# Design review: an antibody Fv against a VOC family protein

The target is a VOC family protein from Roseobacteraceae.

Target sequence: MIDVSAYYSQLFGSKITGFRLEPDDYGDDPWPTFVLVTADGTTLEMCLSRDPEGNGGGFAFIAPPASAEGQR

Starting Fv, numbered sequentially along each chain: VH: QVQLVQSGAEVKKPGSSVKVSCKASGGLFGYYFYSWVRQAPGQGLEWMGGILPVGGTLNYAQKFQGRVTITADESTSTAYMELSSLRSEDTAVYYCARLDFAAPGSRRPRPLQLGIWGQGTTVTVSS VL: QSALTQPASVSASPGQSITISCTGTSSDVGKSRYVSWYQQHPGKAPKLLIFDVKKRPSGVSHRFSGSKSGNTASLTISGLQAEDEADYYCASPRSFFASVFGTGTKVTVL

Predicted complex (target, then binder):
Amino acid sequence: MIDVSAYYSQLFGSKITGFRLEPDDYGDDPWPTFVLVTADGTTLEMCLSRDPEGNGGGFAFIAPPASAEGQR
Amino acid sequence: QVQLVQSGAEVKKPGSSVKVSCKASGGLFGYYFYSWVRQAPGQGLEWMGGILPVGGTLNYAQKFQGRVTITADESTSTAYMELSSLRSEDTAVYYCARLDFAAPGSRRPRPLQLGIWGQGTTVTVSS
Amino acid sequence: QSALTQPASVSASPGQSITISCTGTSSDVGKSRYVSWYQQHPGKAPKLLIFDVKKRPSGVSHRFSGSKSGNTASLTISGLQAEDEADYYCASPRSFFASVFGTGTKVTVL
Repeated sequence: MIDVSAYYSQLFGSKITGFRLEPDDYGDDPWPTFVLVTADGTTLEMCLSRDPEGNGGGFAFIAPPASAEGQR
Repeated sequence: QVQLVQSGAEVKKPGSSVKVSCKASGGLFGYYFYSWVRQAPGQGLEWMGGILPVGGTLNYAQKFQGRVTITADESTSTAYMELSSLRSEDTAVYYCARLDFAAPGSRRPRPLQLGIWGQGTTVTVSS
Repeated sequence: QSALTQPASVSASPGQSITISCTGTSSDVGKSRYVSWYQQHPGKAPKLLIFDVKKRPSGVSHRFSGSKSGNTASLTISGLQAEDEADYYCASPRSFFASVFGTGTKVTVL
């Protein structure tokens, strides 16, 4: 069993400082890749994959929180 | 050059515990996944579990859940594997290995393979 | 998680070619881009031989090649040499950094 929350906690306090699309080796959809600087000053790259085995480029939905006050 | 240096051979009695260390050289210790793999005499490789030290992310093979404890000390760049309630069947060489990409040219983070291996630690469990 | 199936042993004479199979399922070897192969000489730690199905790390001879079809990955050793006598393991990744190894193949050079 793995704690997915512990895995992603390494990102807390990070700033996104860059972005690129990396080509797929097999000609499928490209891989969204974000450049991060963590709170301790380490540079990381966050690459979006469709599964945890890396079998294809992924996508992230980005929106205000569902609990945020609604648009009127 | 990254190296993994393991602690020395151990002889243990049944029912006891063993703790093997794995010291990593190079930077960014906390951001790599360190696996433990064992090999009984004349047998194949068996993945036991591993740790990503930042955040303390653990993954244990189900066979070892409850007997294995994997930890890391970022201040010494050292990973540890402790196996409890030892039996004669636990006699094996225990390897640490880091998930890494051994060939140049990677342009993105991606699934890694076990490219860097420690020298192995022989644990003998006998009466 | 079951081990990947490999033949227990393969033998051939120097100069010949051999192929080692590694059979899994559609949910591991079949879909994976990241099958790897390890060479292990007696008393030594395993060494990465092939990654990403067919890529060689620097320093690995072009005599080693990898391929995959369906649920089976294959390692081919061409121009077999005495130094190639070793155990060979395939591996496939699982979720959250886990690895599954093949059962292992002993290669004997006759």

Nothing here has been assayed; all structures and effects on binding are model predictions.

## Step 1: Heavy-chain Thr57 to Val and Pro111 to Ala

Predicted binding is level with the starting design, which remains the current lead. Val57 gives up threonine's hydrogen bond to the target's Tyr7 backbone, but still rests against Ile2 and Tyr7 and adds Ala6. Ala111 loses proline's contact with target Gly54. The gains and losses may offset each other.

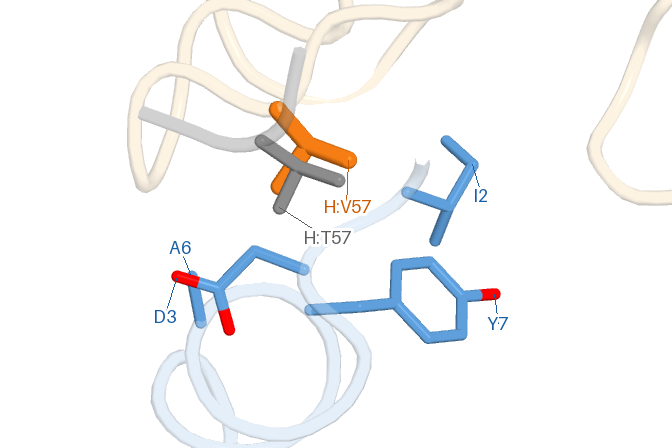
Heavy-chain Thr57 (gray) to Val (orange), with target Ile2, Asp3, Ala6 and Tyr7 (blue). Dashes in these pictures mark polar contacts in a single prediction; some don't hold up in repeat predictions, and the text doesn't count them.

## Step 2: Heavy-chain Pro109 to Glu and light-chain Arg94 to Asn

This variant shows reduced predicted binding and is dropped. Pro109, in CDR-H3, sits against target Glu45 and Cys47, whereas glutamate finds no stable partner. Either residue at 94 only grazes target Glu53. Repulsion from Glu45 or a looser loop could be responsible, though neither mutation is tested alone.

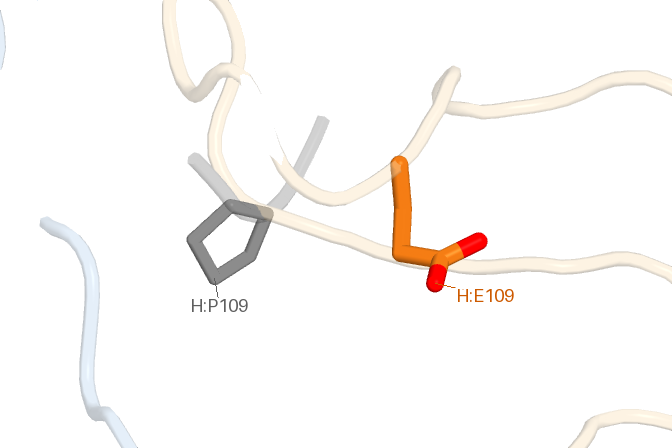
Heavy-chain Pro109 to Glu, with the old binder overlaid on the new pose.

## Step 3: Heavy-chain Pro111 to His and light-chain Lys31 to Glu

Estimated affinity is below that of the current lead, which stays. Glu31 forfeits lysine's salt bridge to target Glu53, and His111 loses the contact with target Gly54. Step 1 tolerates the latter loss, so charge reversal beside an acidic loop is the likelier cause.

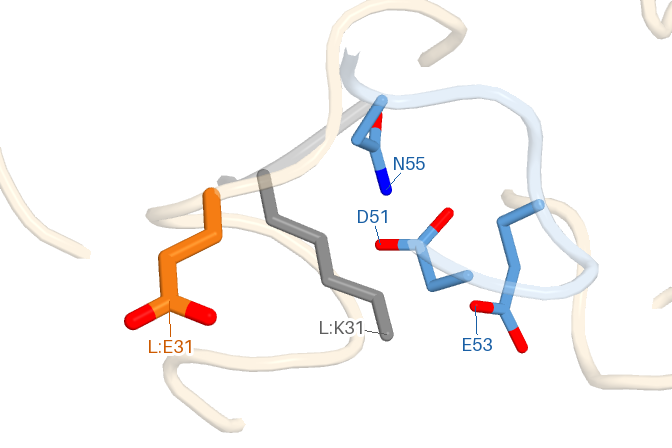
Light-chain Lys31 to Glu, with target Asp51, Glu53 and Asn55.

## Step 4: Heavy-chain Leu58 to Phe and light-chain Phe97 to Tyr

This form is predicted to grip about as tightly as the current lead and is not kept. Tyr97 preserves the packing against target Tyr7 and adds a hydrogen bond to it, without evident benefit. Position 58 only brushes the target's N-terminus either way.

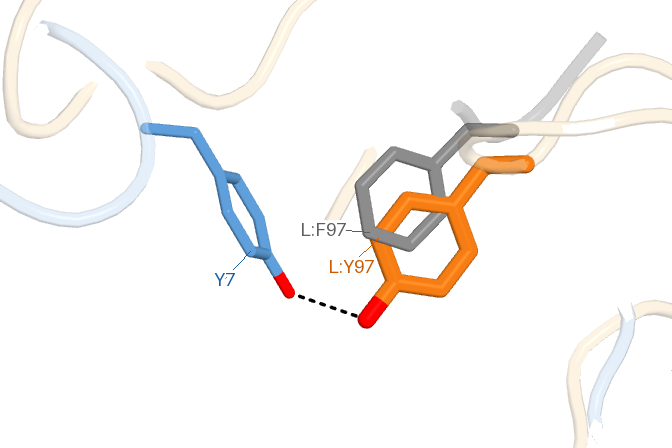
Light-chain Phe97 to Tyr, with target Tyr7.

## Step 5: Heavy-chain Leu28 to Phe and light-chain Tyr34 to Phe

The pair impairs modelled binding and is discarded. Phe28 settles against target Thr42, which leucine scarcely reaches. Phe34 lies against target Glu53 and Gly54 but lacks the hydroxyl that bonds to the Gly54 backbone. Either that loss or the added bulk at 28 might carry the cost.

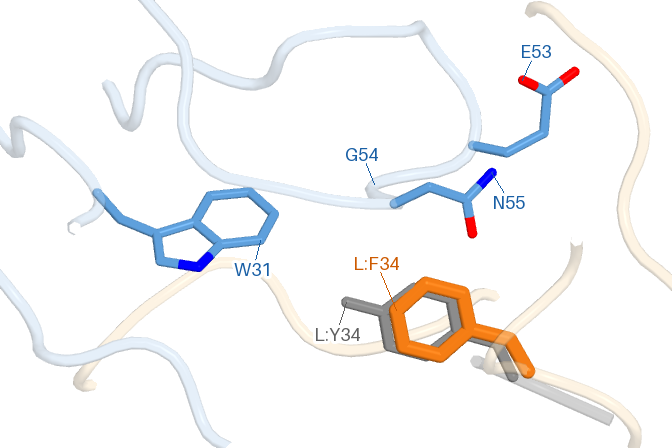
Light-chain Tyr34 to Phe, with target Trp31, Glu53, Gly54 and Asn55.

## Step 6: Heavy-chain Arg108 to Ser and light-chain Arg94 to Ala

Computed binding is on a par with the current lead, which stands. Serine abandons arginine's packing against target Glu22, Trp31 and Cys47, while position 94 stays peripheral. New contacts with target Met1 and Ile2 may compensate, or Arg108 may contribute little.

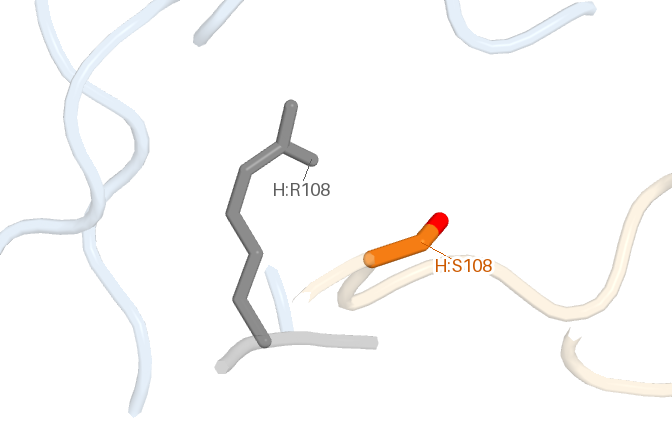
Heavy-chain Arg108 to Ser, with the old binder overlaid on the new pose.

## Step 7: Heavy-chain Gly55 to Asp and Pro111 to Val

This variant shows weaker predicted binding and is set aside. Asp55 presses against target Ala6, which glycine only skims. Val111 loses target Gly54, and other CDR-H3 contacts with target Arg20, Trp31 and Cys47 disappear. A charge against a nonpolar helix residue may be costly, but the two effects cannot be separated.

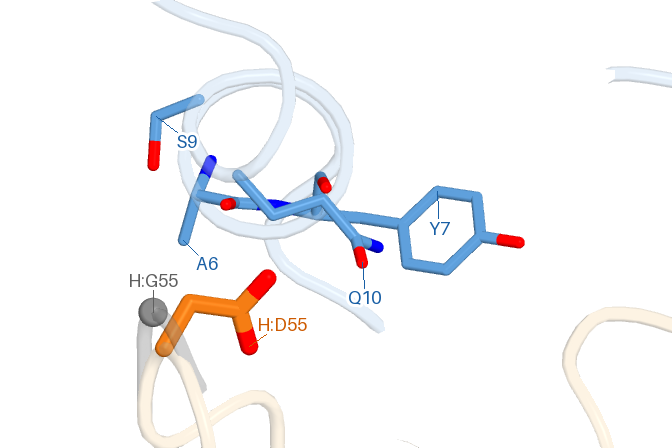
Heavy-chain Gly55 to Asp, with target Ala6, Tyr7, Ser9 and Gln10.

## Step 8: Light-chain Arg94 to Pro

Estimated affinity is close to that of the current lead, which is retained. Both residues make only glancing contact with target Glu53. Contacts shift elsewhere, but this arginine appears dispensable, which points toward Glu109 as the liability in step 2.

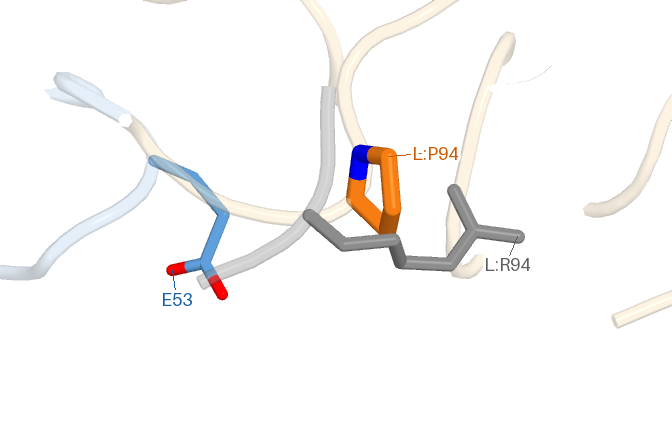
Light-chain Arg94 to Pro, with target Glu53.

## Step 9: Heavy-chain Gly55 to Leu

This form is predicted to grip less tightly and is dropped. Leucine reaches target Gln10 and Leu44, but heavy-chain Tyr31, Leu52 and Val54 lose their packing against target Leu44, Tyr7 and Gln10, respectively. The larger side chain seems to gain contacts by displacing its neighbours.

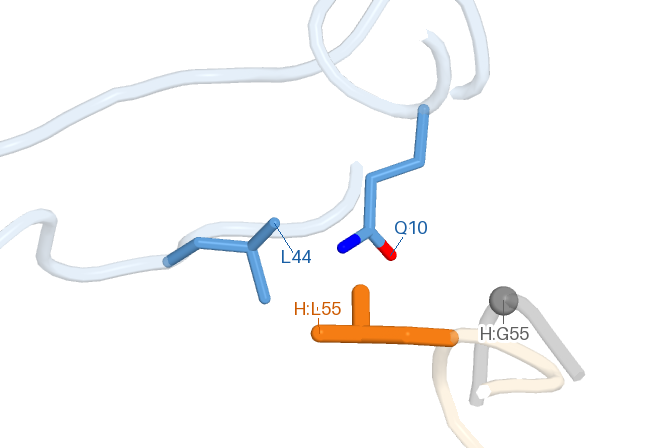
Heavy-chain Gly55 to Leu, with target Gln10 and Leu44 and the old binder overlaid on the new pose.

## Step 10: Heavy-chain Leu58 to Val

The mutation hardly moves predicted binding and is not adopted. Leucine skirts target Met1, Ile2 and Asp3, and valine only Ile2. Together with step 4, this suggests that size matters little here.

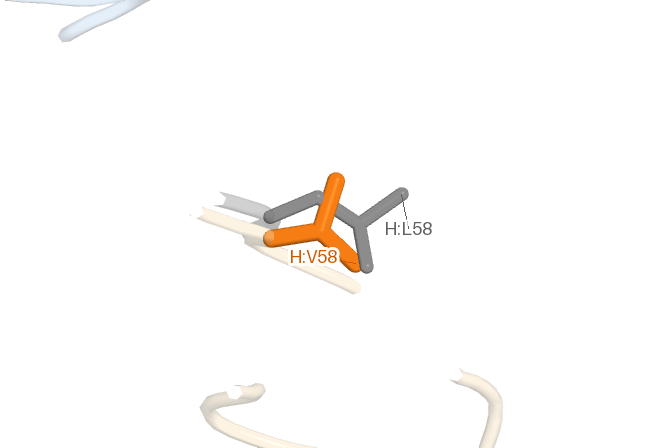
Heavy-chain Leu58 to Val, with no target residue near enough to draw.

## Step 11: Light-chain Tyr34 to Glu and Pro93 to Leu

The predicted result is parity, so the current lead stays. Glu34 loses tyrosine's hydrogen bond and packing at target Gly54, while position 93 remains marginal. A new backbone hydrogen bond from light-chain Arg33 to target Asn55 may compensate. The Gly54 bond therefore looks nonessential, leaving step 5 unresolved.

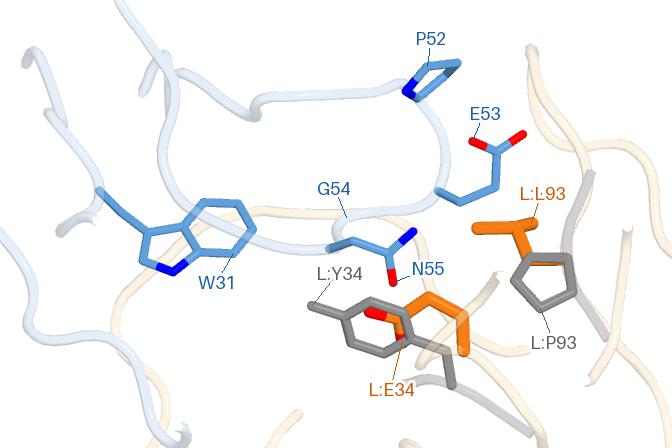
Light-chain Tyr34 to Glu and Pro93 to Leu, with target Trp31 and Pro52 through Asn55.

## Step 12: Heavy-chain Arg107 to Ile and Arg108 to Ser

This variant shows essentially unchanged predicted binding and is not kept. Position 107 loses its backbone hydrogen bond to target Arg20 and its contact with Pro23, and Ser108 disengages. Heavy-chain Arg110 takes over the packing against target Trp31 and Cys47, suggesting that CDR-H3 can rearrange to cover such losses.

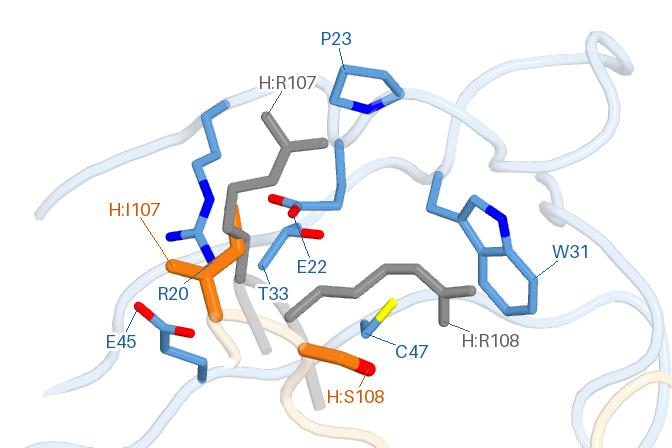
Heavy-chain Arg107 to Ile and Arg108 to Ser, with target residues including Arg20, Glu22, Trp31 and Cys47.

## Step 13: Heavy-chain Leu28 to Ile and Tyr31 to Trp

Estimated affinity falls far below that of the current lead, and the pair is rejected. In the lead, Tyr31 hydrogen-bonds to target Asp40 and rests on Thr42 and Leu44, while Leu28 is barely involved. The variant cannot be placed reliably, so its contacts offer no explanation. A poor fit for the bulkier tryptophan is plausible but unproven.

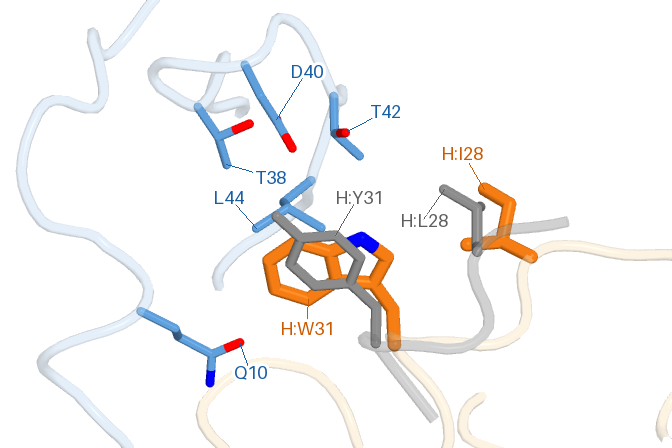
Heavy-chain Leu28 to Ile and Tyr31 to Trp, with target Gln10, Thr38, Asp40, Thr42 and Leu44.

## Step 14: Heavy-chain Val54 to Thr and Arg108 to Ser

This form is expected to hold about as tightly, leaving the current lead in place. Threonine, similar in shape to valine, keeps the contact with target Gln10. Ser108 again gives up target Glu22, Trp31 and Cys47 at no apparent net cost.

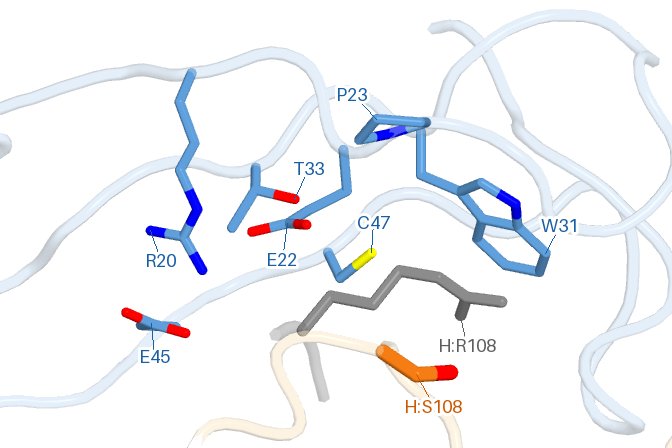
Heavy-chain Arg108 to Ser, with target residues including Glu22, Trp31 and Cys47.

## Step 15: Light-chain Ser32 to Asn

The mutation improves predicted binding, and this variant becomes the current lead. Serine hardly reaches target Asn55, whereas the longer amide hydrogen-bonds to it and lies against Glu53. Light-chain Arg33 and Pro93 also gain contacts with this target loop, although light-chain Ser95 loses its side-chain bond to Glu53 and its packing against Pro52. A closer polar fit to the loop probably explains the gain.

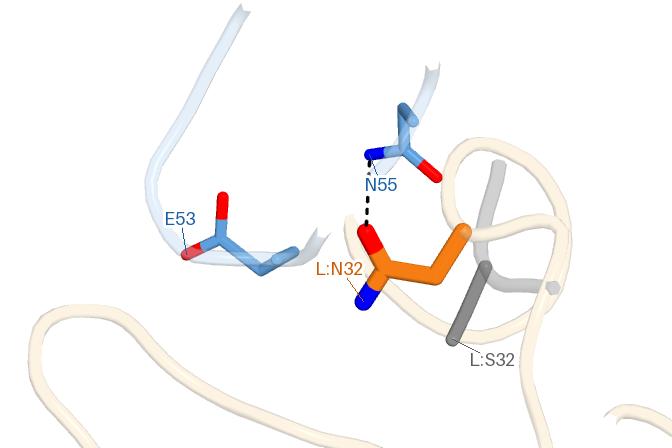
Light-chain Ser32 to Asn, with target Glu53 and Asn55.

## Step 16: Heavy-chain Gly55 to Val

Computed binding roughly matches the current lead, so Asn32 alone goes forward. Valine adds packing against target Ala6 and Gln10, while heavy-chain Thr57 loses its packing against Tyr7. Being shorter than leucine and uncharged, valine may disturb this site less than the earlier replacements.

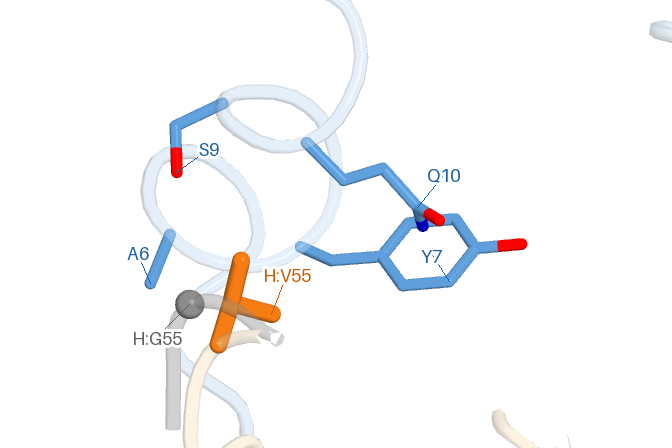
Heavy-chain Gly55 to Val, with target Ala6, Tyr7, Ser9 and Gln10.

## Step 17: Heavy-chain Thr57 to Val and light-chain Ser95 to Gly

This variant shows improved predicted binding and becomes the current lead. Val57 again trades the hydrogen bond to target Tyr7 for nonpolar contact with Ala6. Gly95 keeps the backbone bond to target Glu53, serine's only remaining contact, and light-chain Phe96 gains target Met1. Val57 brings no net gain with its step 1 partner, and neither mutation is isolated, so the credit belongs to the pair.

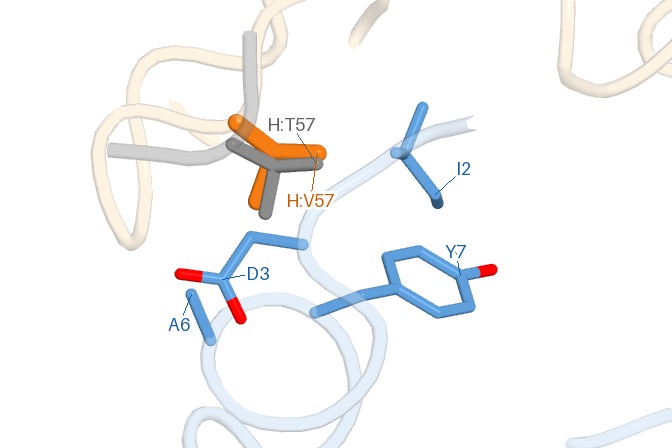
Heavy-chain Thr57 to Val, with target Ile2, Asp3, Ala6 and Tyr7.

## Light-chain Asn32 and Gly95 with heavy-chain Val57

The best design carries these three mutations. It is predicted to bind far better than the starting Fv, with moderate confidence in the modelled interface.

Final sequence: VH: QVQLVQSGAEVKKPGSSVKVSCKASGGLFGYYFYSWVRQAPGQGLEWMGGILPVGGVLNYAQKFQGRVTITADESTSTAYMELSSLRSEDTAVYYCARLDFAAPGSRRPRPLQLGIWGQGTTVTVSS VL: QSALTQPASVSASPGQSITISCTGTSSDVGKNRYVSWYQQHPGKAPKLLIFDVKKRPSGVSHRFSGSKSGNTASLTISGLQAEDEADYYCASPRGFFASVFGTGTKVTVL

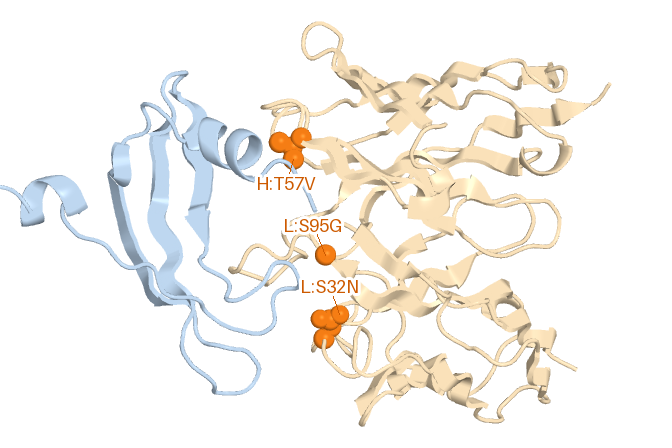
The final complex, with the target pale blue, the binder pale orange and the changed side chains as orange spheres.

## What this target wants

At the target's acidic loops, the predictions favor basic and hydrogen-bonding light-chain residues. Lys31 pairs with target Glu53, Arg33 with Asp24 and Asp28, and Lys55 with Asp25. The amide of Asn32, bonded to target Asn55, gives the only gain traced to a single mutation. Light-chain position 95 appears to need only its backbone.

At the target's N-terminus and adjoining helix, they favor nonpolar packing from heavy-chain Leu52, Val54 and Val57 and aromatic rings at light-chain 96 and 97. Heavy-chain Tyr31 covers target Thr42 and Leu44 and is best retained. Several of these roles rest on modelled contacts alone.

The predictions argue against leucine at heavy-chain 55. From paired mutations, they also caution against acids at light-chain 31 or heavy-chain 55 and 109, and against changes at heavy-chain 28 and 31. Heavy-chain 58, 107 and 108 and light-chain 94 tolerate substitution but yield no predicted gain.